# Tuning a helical minibinder against Blc

The target is Blc, a bacterial outer membrane lipoprotein, and the starting design is an 86-residue minibinder with three helices. Every structure and outcome here comes from computation rather than experiment.

Target sequence: MKKLLFLCVLVLAGCVGRPENIVPVSNFDTTRYLGKWYEIARLDHSFERGLSHVTADYSLRQDGGLKVLNRGYKDADAVWKDAEGKAYFVDKKDVGYLKVSFFGPFYGSYIVFDLDQQNYSYSMISGPDKSYFWLLSRTPTMDPALQQRLIEKAAGLGFDTSKLIYVKQN

Starting design: DEEEEEVEERAEELEERFEELMEEARQAGDDDVEDQLRYARLSMRSSMQEILQSGSGEERIRRLKEFLDEAEEFLDEFQEEFRSRQ

This is the structural model for those sequences.
Amino acid sequence: MKKLLFLCVLVLAGCVGRPENIVPVSNFDTTRYLGKWYEIARLDHSFERGLSHVTADYSLRQDGGLKVLNRGYKDADAVWKDAEGKAYFVDKKDVGYLKVSFFGPFYGSYIVFDLDQQNYSYSMISGPDKSYFWLLSRTPTMDPALQQRLIEKAAGLGFDTSKLIYVKQN
Amino acid sequence: DEEEEEVEERAEELEERFEELMEEARQAGDDDVEDQLRYARLSMRSSMQEILQSGSGEERIRRLKEFLDEAEEFLDEFQEEFRSRQ
């Protein structure tokens, strides 16, 4: 019992990297999720700081995972930045709970907790805790009323929407 | 068992290294590095939890050792780059 105390805590702690009250969507269809998404809003972190025109492009890998190509424009330096990573489902492929890595064996959670099930036109994603949030859209702009409703939903789930960066996509 | 104790000790040491580097970044006022380390630490914990919840005992230990090798190498490189910019 005592020889794996730290690792035993990880086993007993439940789902590390899944924030409280964030439930991955069911009936997730990978094929419909592929392709380009525009980032409409984010909670800012070092890997996106100062970026505009941010997009994510998802495609299939031969191993059953997803290729992730993130792209953004660094206004201060007038250059485009990109990052390529890979994502795998944490559980079943019809549950919107993935893990993403851009380096080595480190995978951070990618939890689709709100998704337009009819048209796959928008997606809200949580990372490992509630300081990680993205609102994605198939188009560079969204209907303002819809956007406001989604942001209010995220606020109700405990994301700090007062700190959102609304991404310039024009 | 000796291998289980090795893996536990290495995991605990790695956590302590993250804490130390995050404190160094905070004291240096380097919010970006602190943020990067915080995300990597969360990702490391999630990865180890997945390994611990899967596979057989021997396969689990092998995967943990492989993961720890890569995590230690990452943190060695990160630490060297961060401290060279100080």

The binder's first helix lies against the target's N-terminal segment around F6. Its second runs across the site, placing acidic side chains near target H45, R49 and K99. The third joins the second around a hydrophobic target loop containing F103, P105 and F106. Each round changes the best design so far, called the current lead.

## Round 1: F67Y/F74W

Two phenylalanines on helix 3 change: F67 rests against target P105 and F106, and F74 against target F103 and F106. The result is a better predicted binder and becomes the current lead.

W74 keeps both aromatic partners and adds target G104, while Y67 retains only P105. Binder S43 also gains a hydrogen bond to the backbone of target Y107. The larger tryptophan ring may cover the loop better, though either change could be responsible.

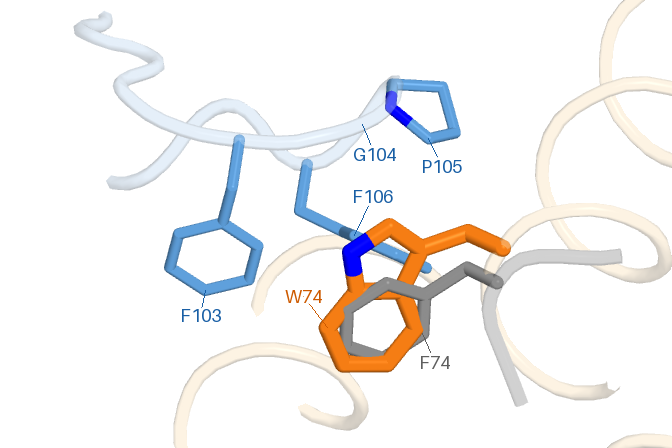
F74W beside target F103, G104, P105 and F106, with the old side chain gray, the new one orange and target residues blue. Here and below, any dashes link polar atoms that lie close in one sampled model; only those that persist from model to model count as bonds in the text.

## Round 2: S43L/D76S

S43 on helix 2 touches target F106 and Y107 and bonds to the latter's backbone. D76 on helix 3 has no lasting target contact. By the model, this variant is far less likely to bind.

Leucine reaches target G108 but has no hydroxyl to make the hydrogen bond. That loss may be costly, or serine at 76 may weaken the binder's helix.

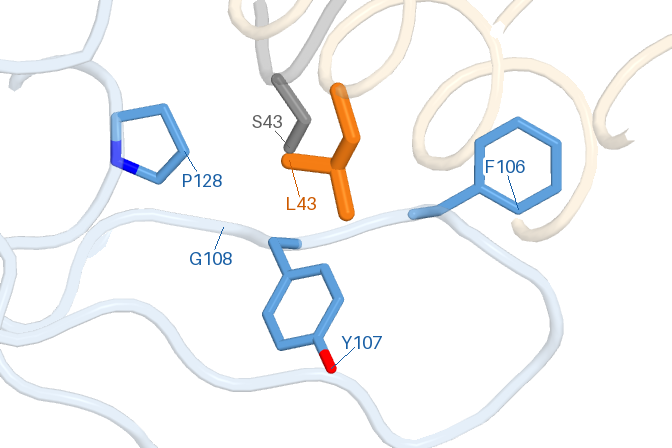
S43L with target F106, Y107, G108 and P128.

## Round 3: L64Y/E70R/W74Y

Along helix 3, L64 grazes target L7, E70 meets target P105, and W74 covers the hydrophobic loop. Replacing all three is predicted to impair binding.

Y64 has no stable target partner, while R70 and Y74 stay on the loop. Helix 1 loses contacts with target F6 and L7, which might contribute, but no single change can be blamed.

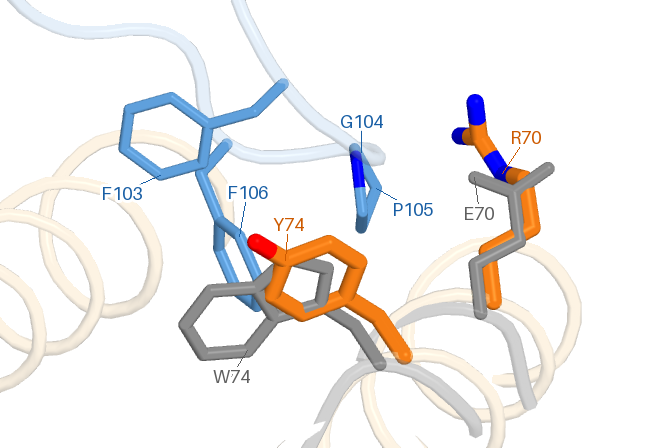
W74Y and E70R beside target F103, G104, P105 and F106.

## Round 4: D35E/L42M/S47N

On helix 2, D35 hydrogen-bonds to target H45 and S46, L42 leans on target P128, and S47 just brushes target P105 and Y107. The trio is predicted to improve binding, and all three changes join the current lead.

E35 adds a salt bridge to target R49, N47 bonds to the backbone of target Y107, and M42 stays on P128. Binder Y67 also gains a bond to the backbone of target P105. The longer polar side chains plausibly reach partners that the shorter ones could not.

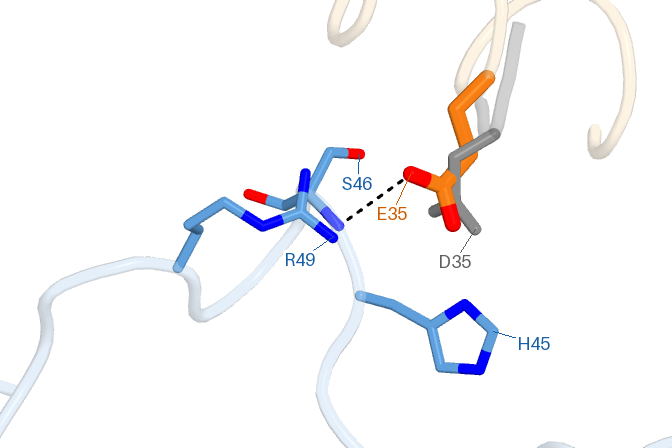
D35E with target H45, S46 and R49.

## Round 5: E8K/E35Y

E8 on helix 1 lies against target F6, while E35 engages target H45, S46 and R49. Swapping both glutamates gives a much poorer predicted binder.

K8 loses its contact, and Y35 rests on target S46 and F47 without the polar bonds. The binder shifts, and its D32 loses a salt bridge to target R49. Removing negative charge near that arginine is a likely cause.

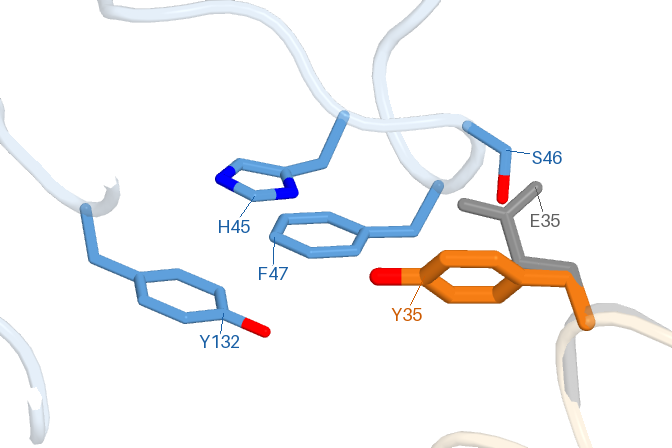
E35Y near target H45, S46, F47 and Y132, with the old binder overlaid on the new pose.

## Round 6: E8A/A40I/A71T

E8 touches target F6, and the small A40 and A71 both sit against target F106. Predicted binding is about the same, so the current lead stays.

I40 extends to target F103, T71 holds F106, and A8 only skims F6. Binder F18 and Q36 lose their loop contacts, so gains and losses may cancel.

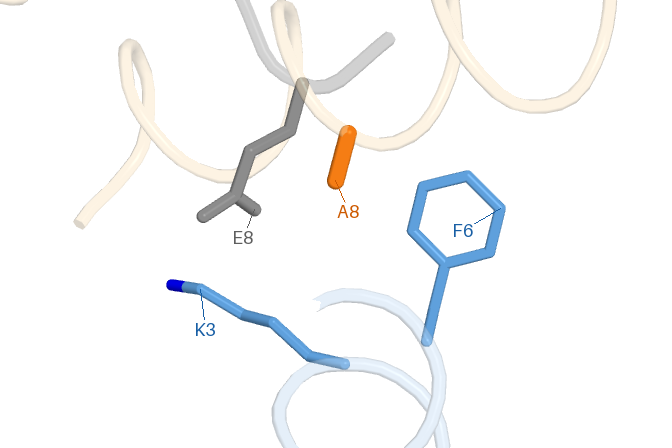
E8A beside target K3 and F6.

## Round 7: S43L/Q49V

In the current lead, S43 contacts only target F106, and Q49, further along helix 2, lightly touches target F6, V9 and C15. The model finds this variant about as likely to bind, and it is not kept.

L43 adds target Y107 and G108, and V49 meets target V11. Unlike in round 2, serine has no bond to Y107 to lose, since binder N47 now supplies one. That may explain the tolerance, though the accompanying change also differs.

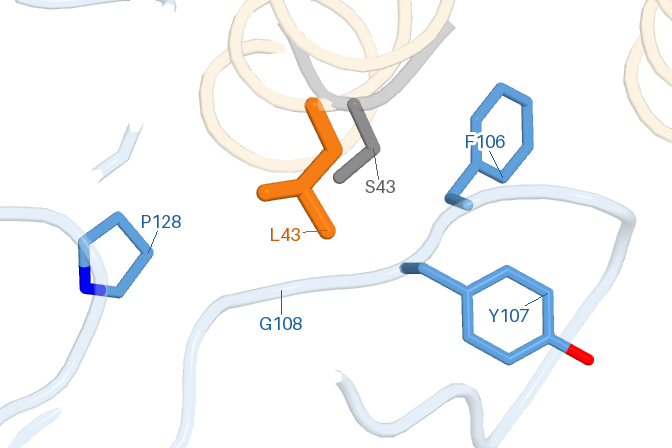
S43L among target F106, Y107, G108 and P128.

## Round 8: E12N/E35Q/M44I

E12 on helix 1 grazes target K2 and L5, E35 bridges to target R49, and M44 presses on target F106. Together, the changes make a poorer predicted binder.

The binder adopts a different pose, with I44 on target P105 and F106 and neither N12 nor Q35 in lasting contact. Glutamine has nearly glutamate's shape but is neutral, which suggests that charge matters at 35.

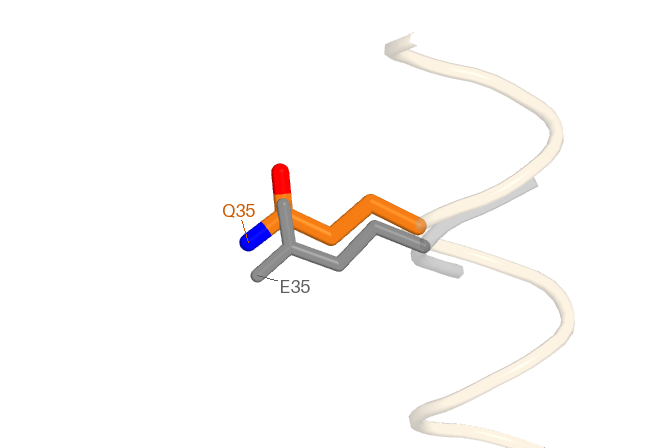
E35Q, with the old binder overlaid on the new pose and no target residue near enough to be drawn.

## Round 9: V7A/N47I/L52M

V7 on helix 1 has no regular target partner, N47 bonds to the backbone of target Y107, and L52 rests on target F6. These changes are predicted to impair binding severely.

I47 still touches Y107, but its side chain cannot hydrogen-bond, and M52 leaves F6. The pose shifts, breaking the salt bridge from binder E50 to target K99. Binder S43 regains its Y107 bond, apparently without making up for those losses.

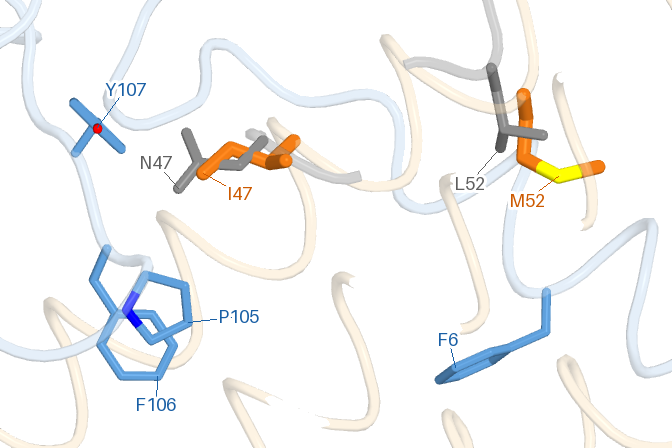
N47I and L52M with target F6, P105, F106 and Y107.

## Round 10: E8T/F18H/D32E

On helix 1, E8 meets target F6 and F18 meets target F106. D32 on helix 2 touches target S46 and pairs with target R49. The variant is a far poorer predicted binder.

T8 keeps its contact, but H18 scarcely reaches F106, and neither E32 nor E35 bridges to R49. The acids' geometry may therefore matter as well as their charge, although the more polar ring at 18 could also hurt.

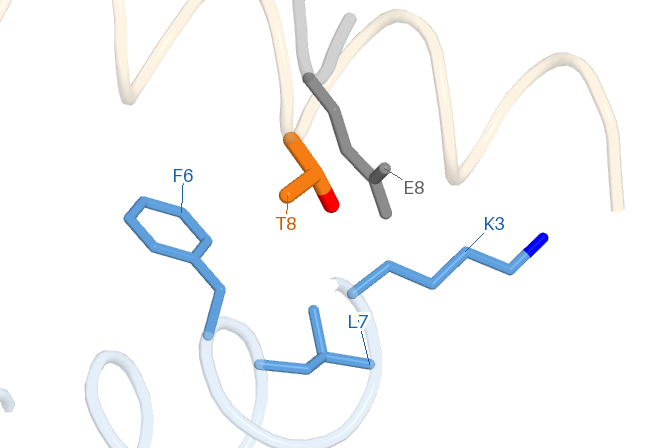
E8T beside target K3, F6 and L7.

## Round 11: E35L/E70V

Hydrophobic residues replace E35, which engages target H45, S46 and R49, and E70, which lies on target P105. Binding becomes much less likely, by the model.

The binder cannot be placed reliably, so there are no new contacts to read. Leucine could not make glutamate's polar bonds, and valine is a weak helix former, so either might contribute.

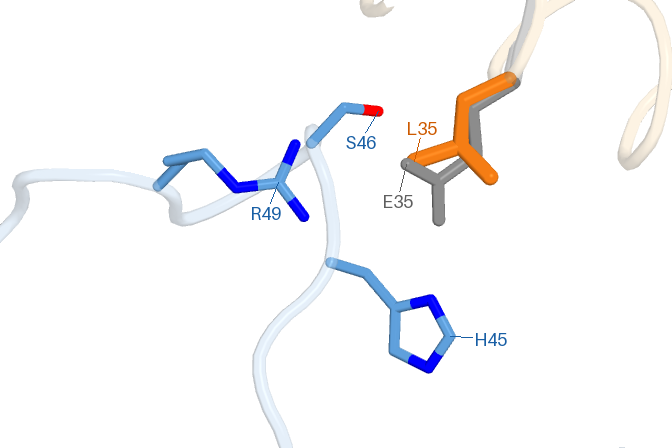
E35L overlaid on the earlier design's pose, near target H45, S46 and R49.

## Round 12: A11L/W74L

A11 on helix 1 brushes target L5 and F6, while W74 spans target F103, G104 and F106. The two leucines are predicted to impair binding.

L11 settles against target F6 and L10. L74 keeps tryptophan's partners and adds target P105, while binder Q36 loses target F103. These contacts do not readily explain the decline.

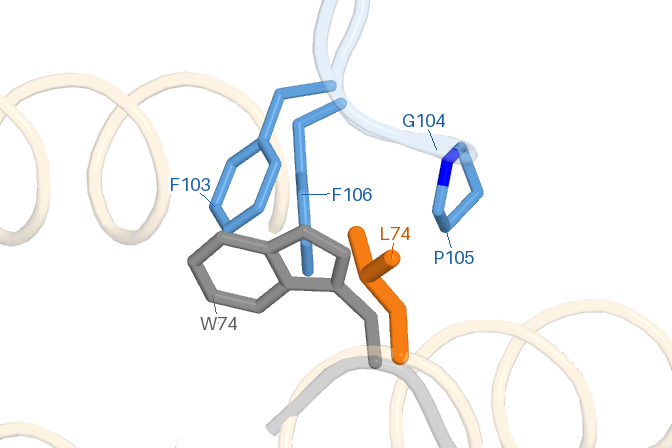
W74L with target F103, G104, P105 and F106.

## Round 13: E12Q/E70R

E12 sits at the edge of target K2 and L5, and E70 rests on target P105. Predicted binding hardly moves, leaving the current lead in place.

Q12 grazes target F6, and R70 keeps P105. Tolerating a charge reversal suggests that this contact depends on the side chain's carbon stem. It also hints that E70R was not the main problem in round 3.

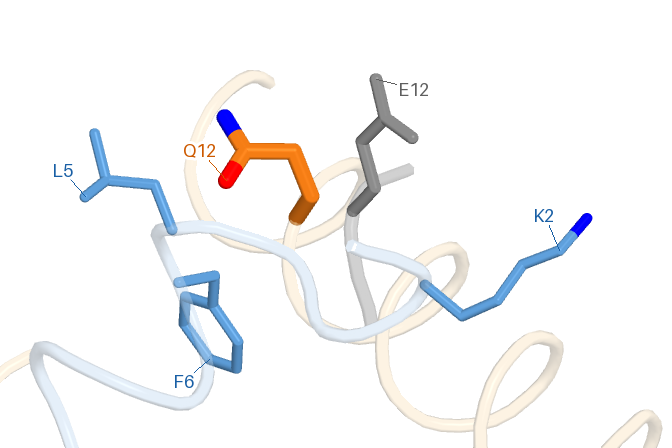
E12Q beside target K2, L5 and F6.

## Round 14: M42H/E70Y

Both residues lie against target prolines, M42 on P128 and E70 on P105. Giving them rings yields a much poorer predicted binder.

No dependable pose emerges. Rigid rings may fit these spots less easily than flexible chains do, but there are no contacts to test that idea against.

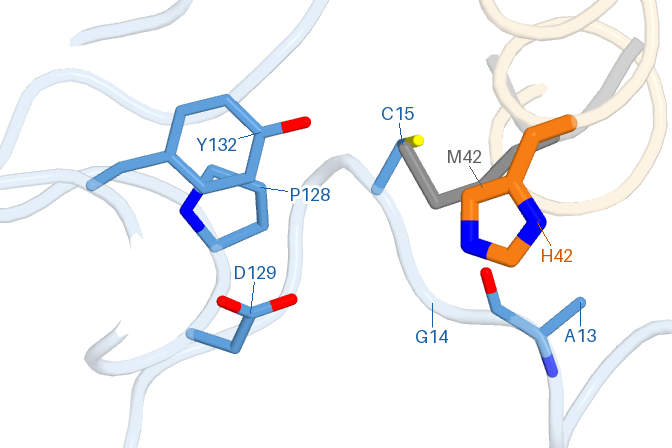
M42H with nearby target residues, including P128, D129 and Y132.

## Round 15: E35H/W74A

E35 holds the target's polar patch at H45, S46 and R49, and W74 covers its hydrophobic loop. With both replaced, the model rates the design less likely to bind.

H35 retains only target S46, A74 scarcely reaches the loop, and the pose shifts. Lost polar bonds and reduced hydrophobic cover could both play a part.

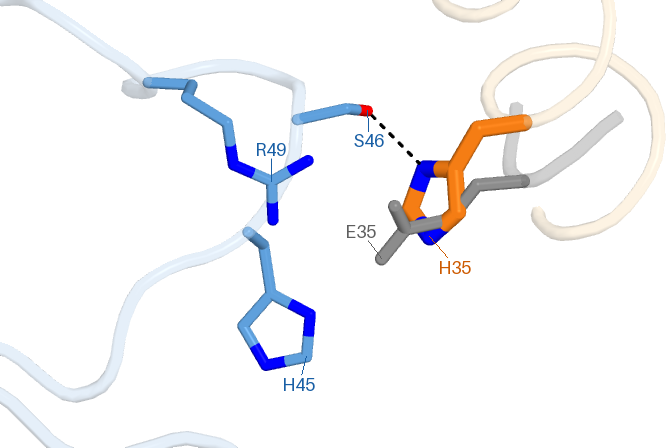
E35H near target H45, S46 and R49.

## Round 16: E8A/L52A/W74H

E8 and L52 both contact target F6, and W74 lies across target F103, G104 and F106. The variant is a comparable predicted binder and is not carried forward.

A8 still touches F6, whereas A52 does not. H74 meets target G104 and P105, and binder F78 picks up target F103, possibly compensating. Tryptophan thus appears replaceable in this combination.

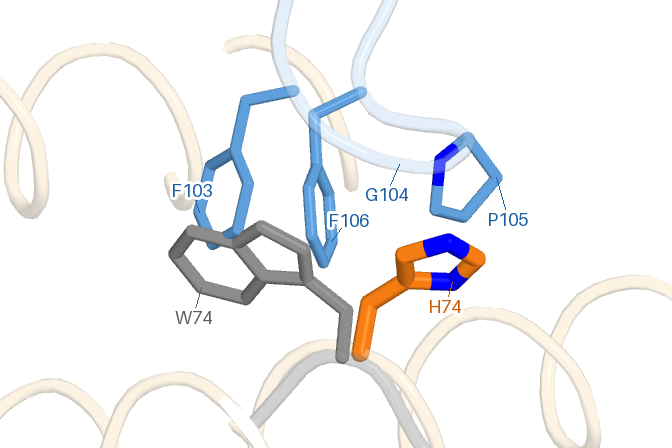
W74H beside target F103, G104, P105 and F106.

## Round 17: E15D/E50R/Y67K

E15 on helix 1 has no lasting target contact, E50 pairs with target K99, and Y67 rests on target P105 and bonds to its backbone. The combination is predicted to impair binding sharply.

The binder's placement is too uncertain to assign contacts. Arginine at 50 would plausibly repel K99, and lysine at 67 removes a ring well suited to lying on proline.

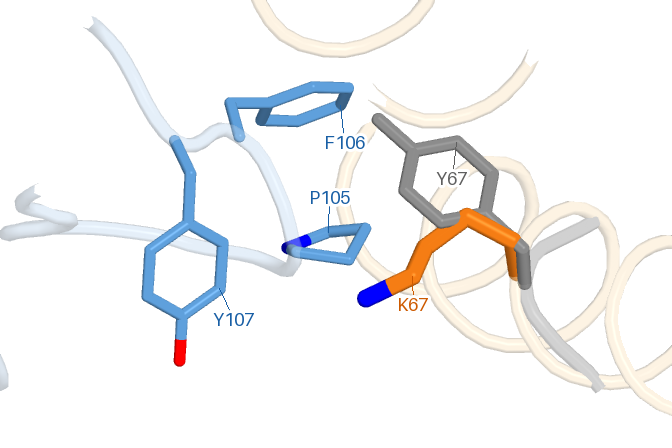
Y67K overlaid on the earlier design's pose, near target P105, F106 and Y107.

## The final design: D35E/L42M/S47N/F67Y/F74W

The best design is the round 4 lead, which includes the round 1 changes. It is a better predicted binder than the start, and its interface is modelled with confidence.

Final sequence: DEEEEEVEERAEELEERFEELMEEARQAGDDDVEEQLRYARMSMRSNMQEILQSGSGEERIRRLKEYLDEAEEWLDEFQEEFRSRQ

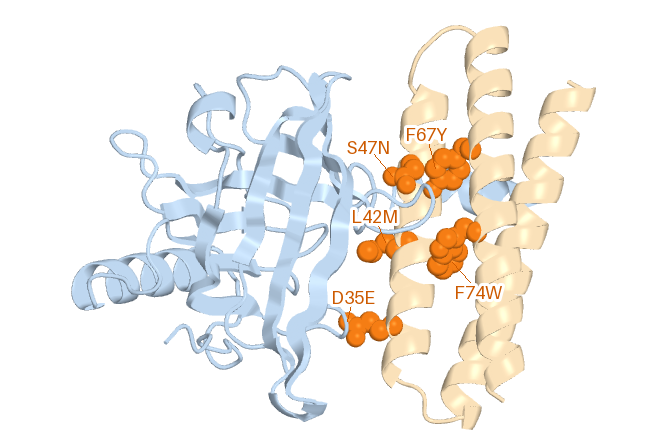
The final complex, with the target pale blue, the binder pale orange and side chains that differ from the start as orange spheres.

## What Blc wants from a binder

Because the changes came in groups, lessons about single positions are inferences. The predictions favor well-placed acids on helix 2: D32 and E35 facing target R49, and E50 facing target K99. They also favor a hydrogen-bonding side chain at 47 for the backbone of target Y107, and a flexible hydrophobic one at 42 against target P128.

Around the target's hydrophobic loop, the favored binder offers F18, M44, Y67 and W74, although histidine at 74 is tolerated in one combination. Binder positions 8 and 12 look more forgiving, and 70 accepts a long side chain of either charge.

The predictions argue against removing the acid at 35, since every variant that does so fares worse. Lengthening D32, reversing the charge at 50, making 47 hydrophobic and putting rings at both 42 and 70 also appear best avoided.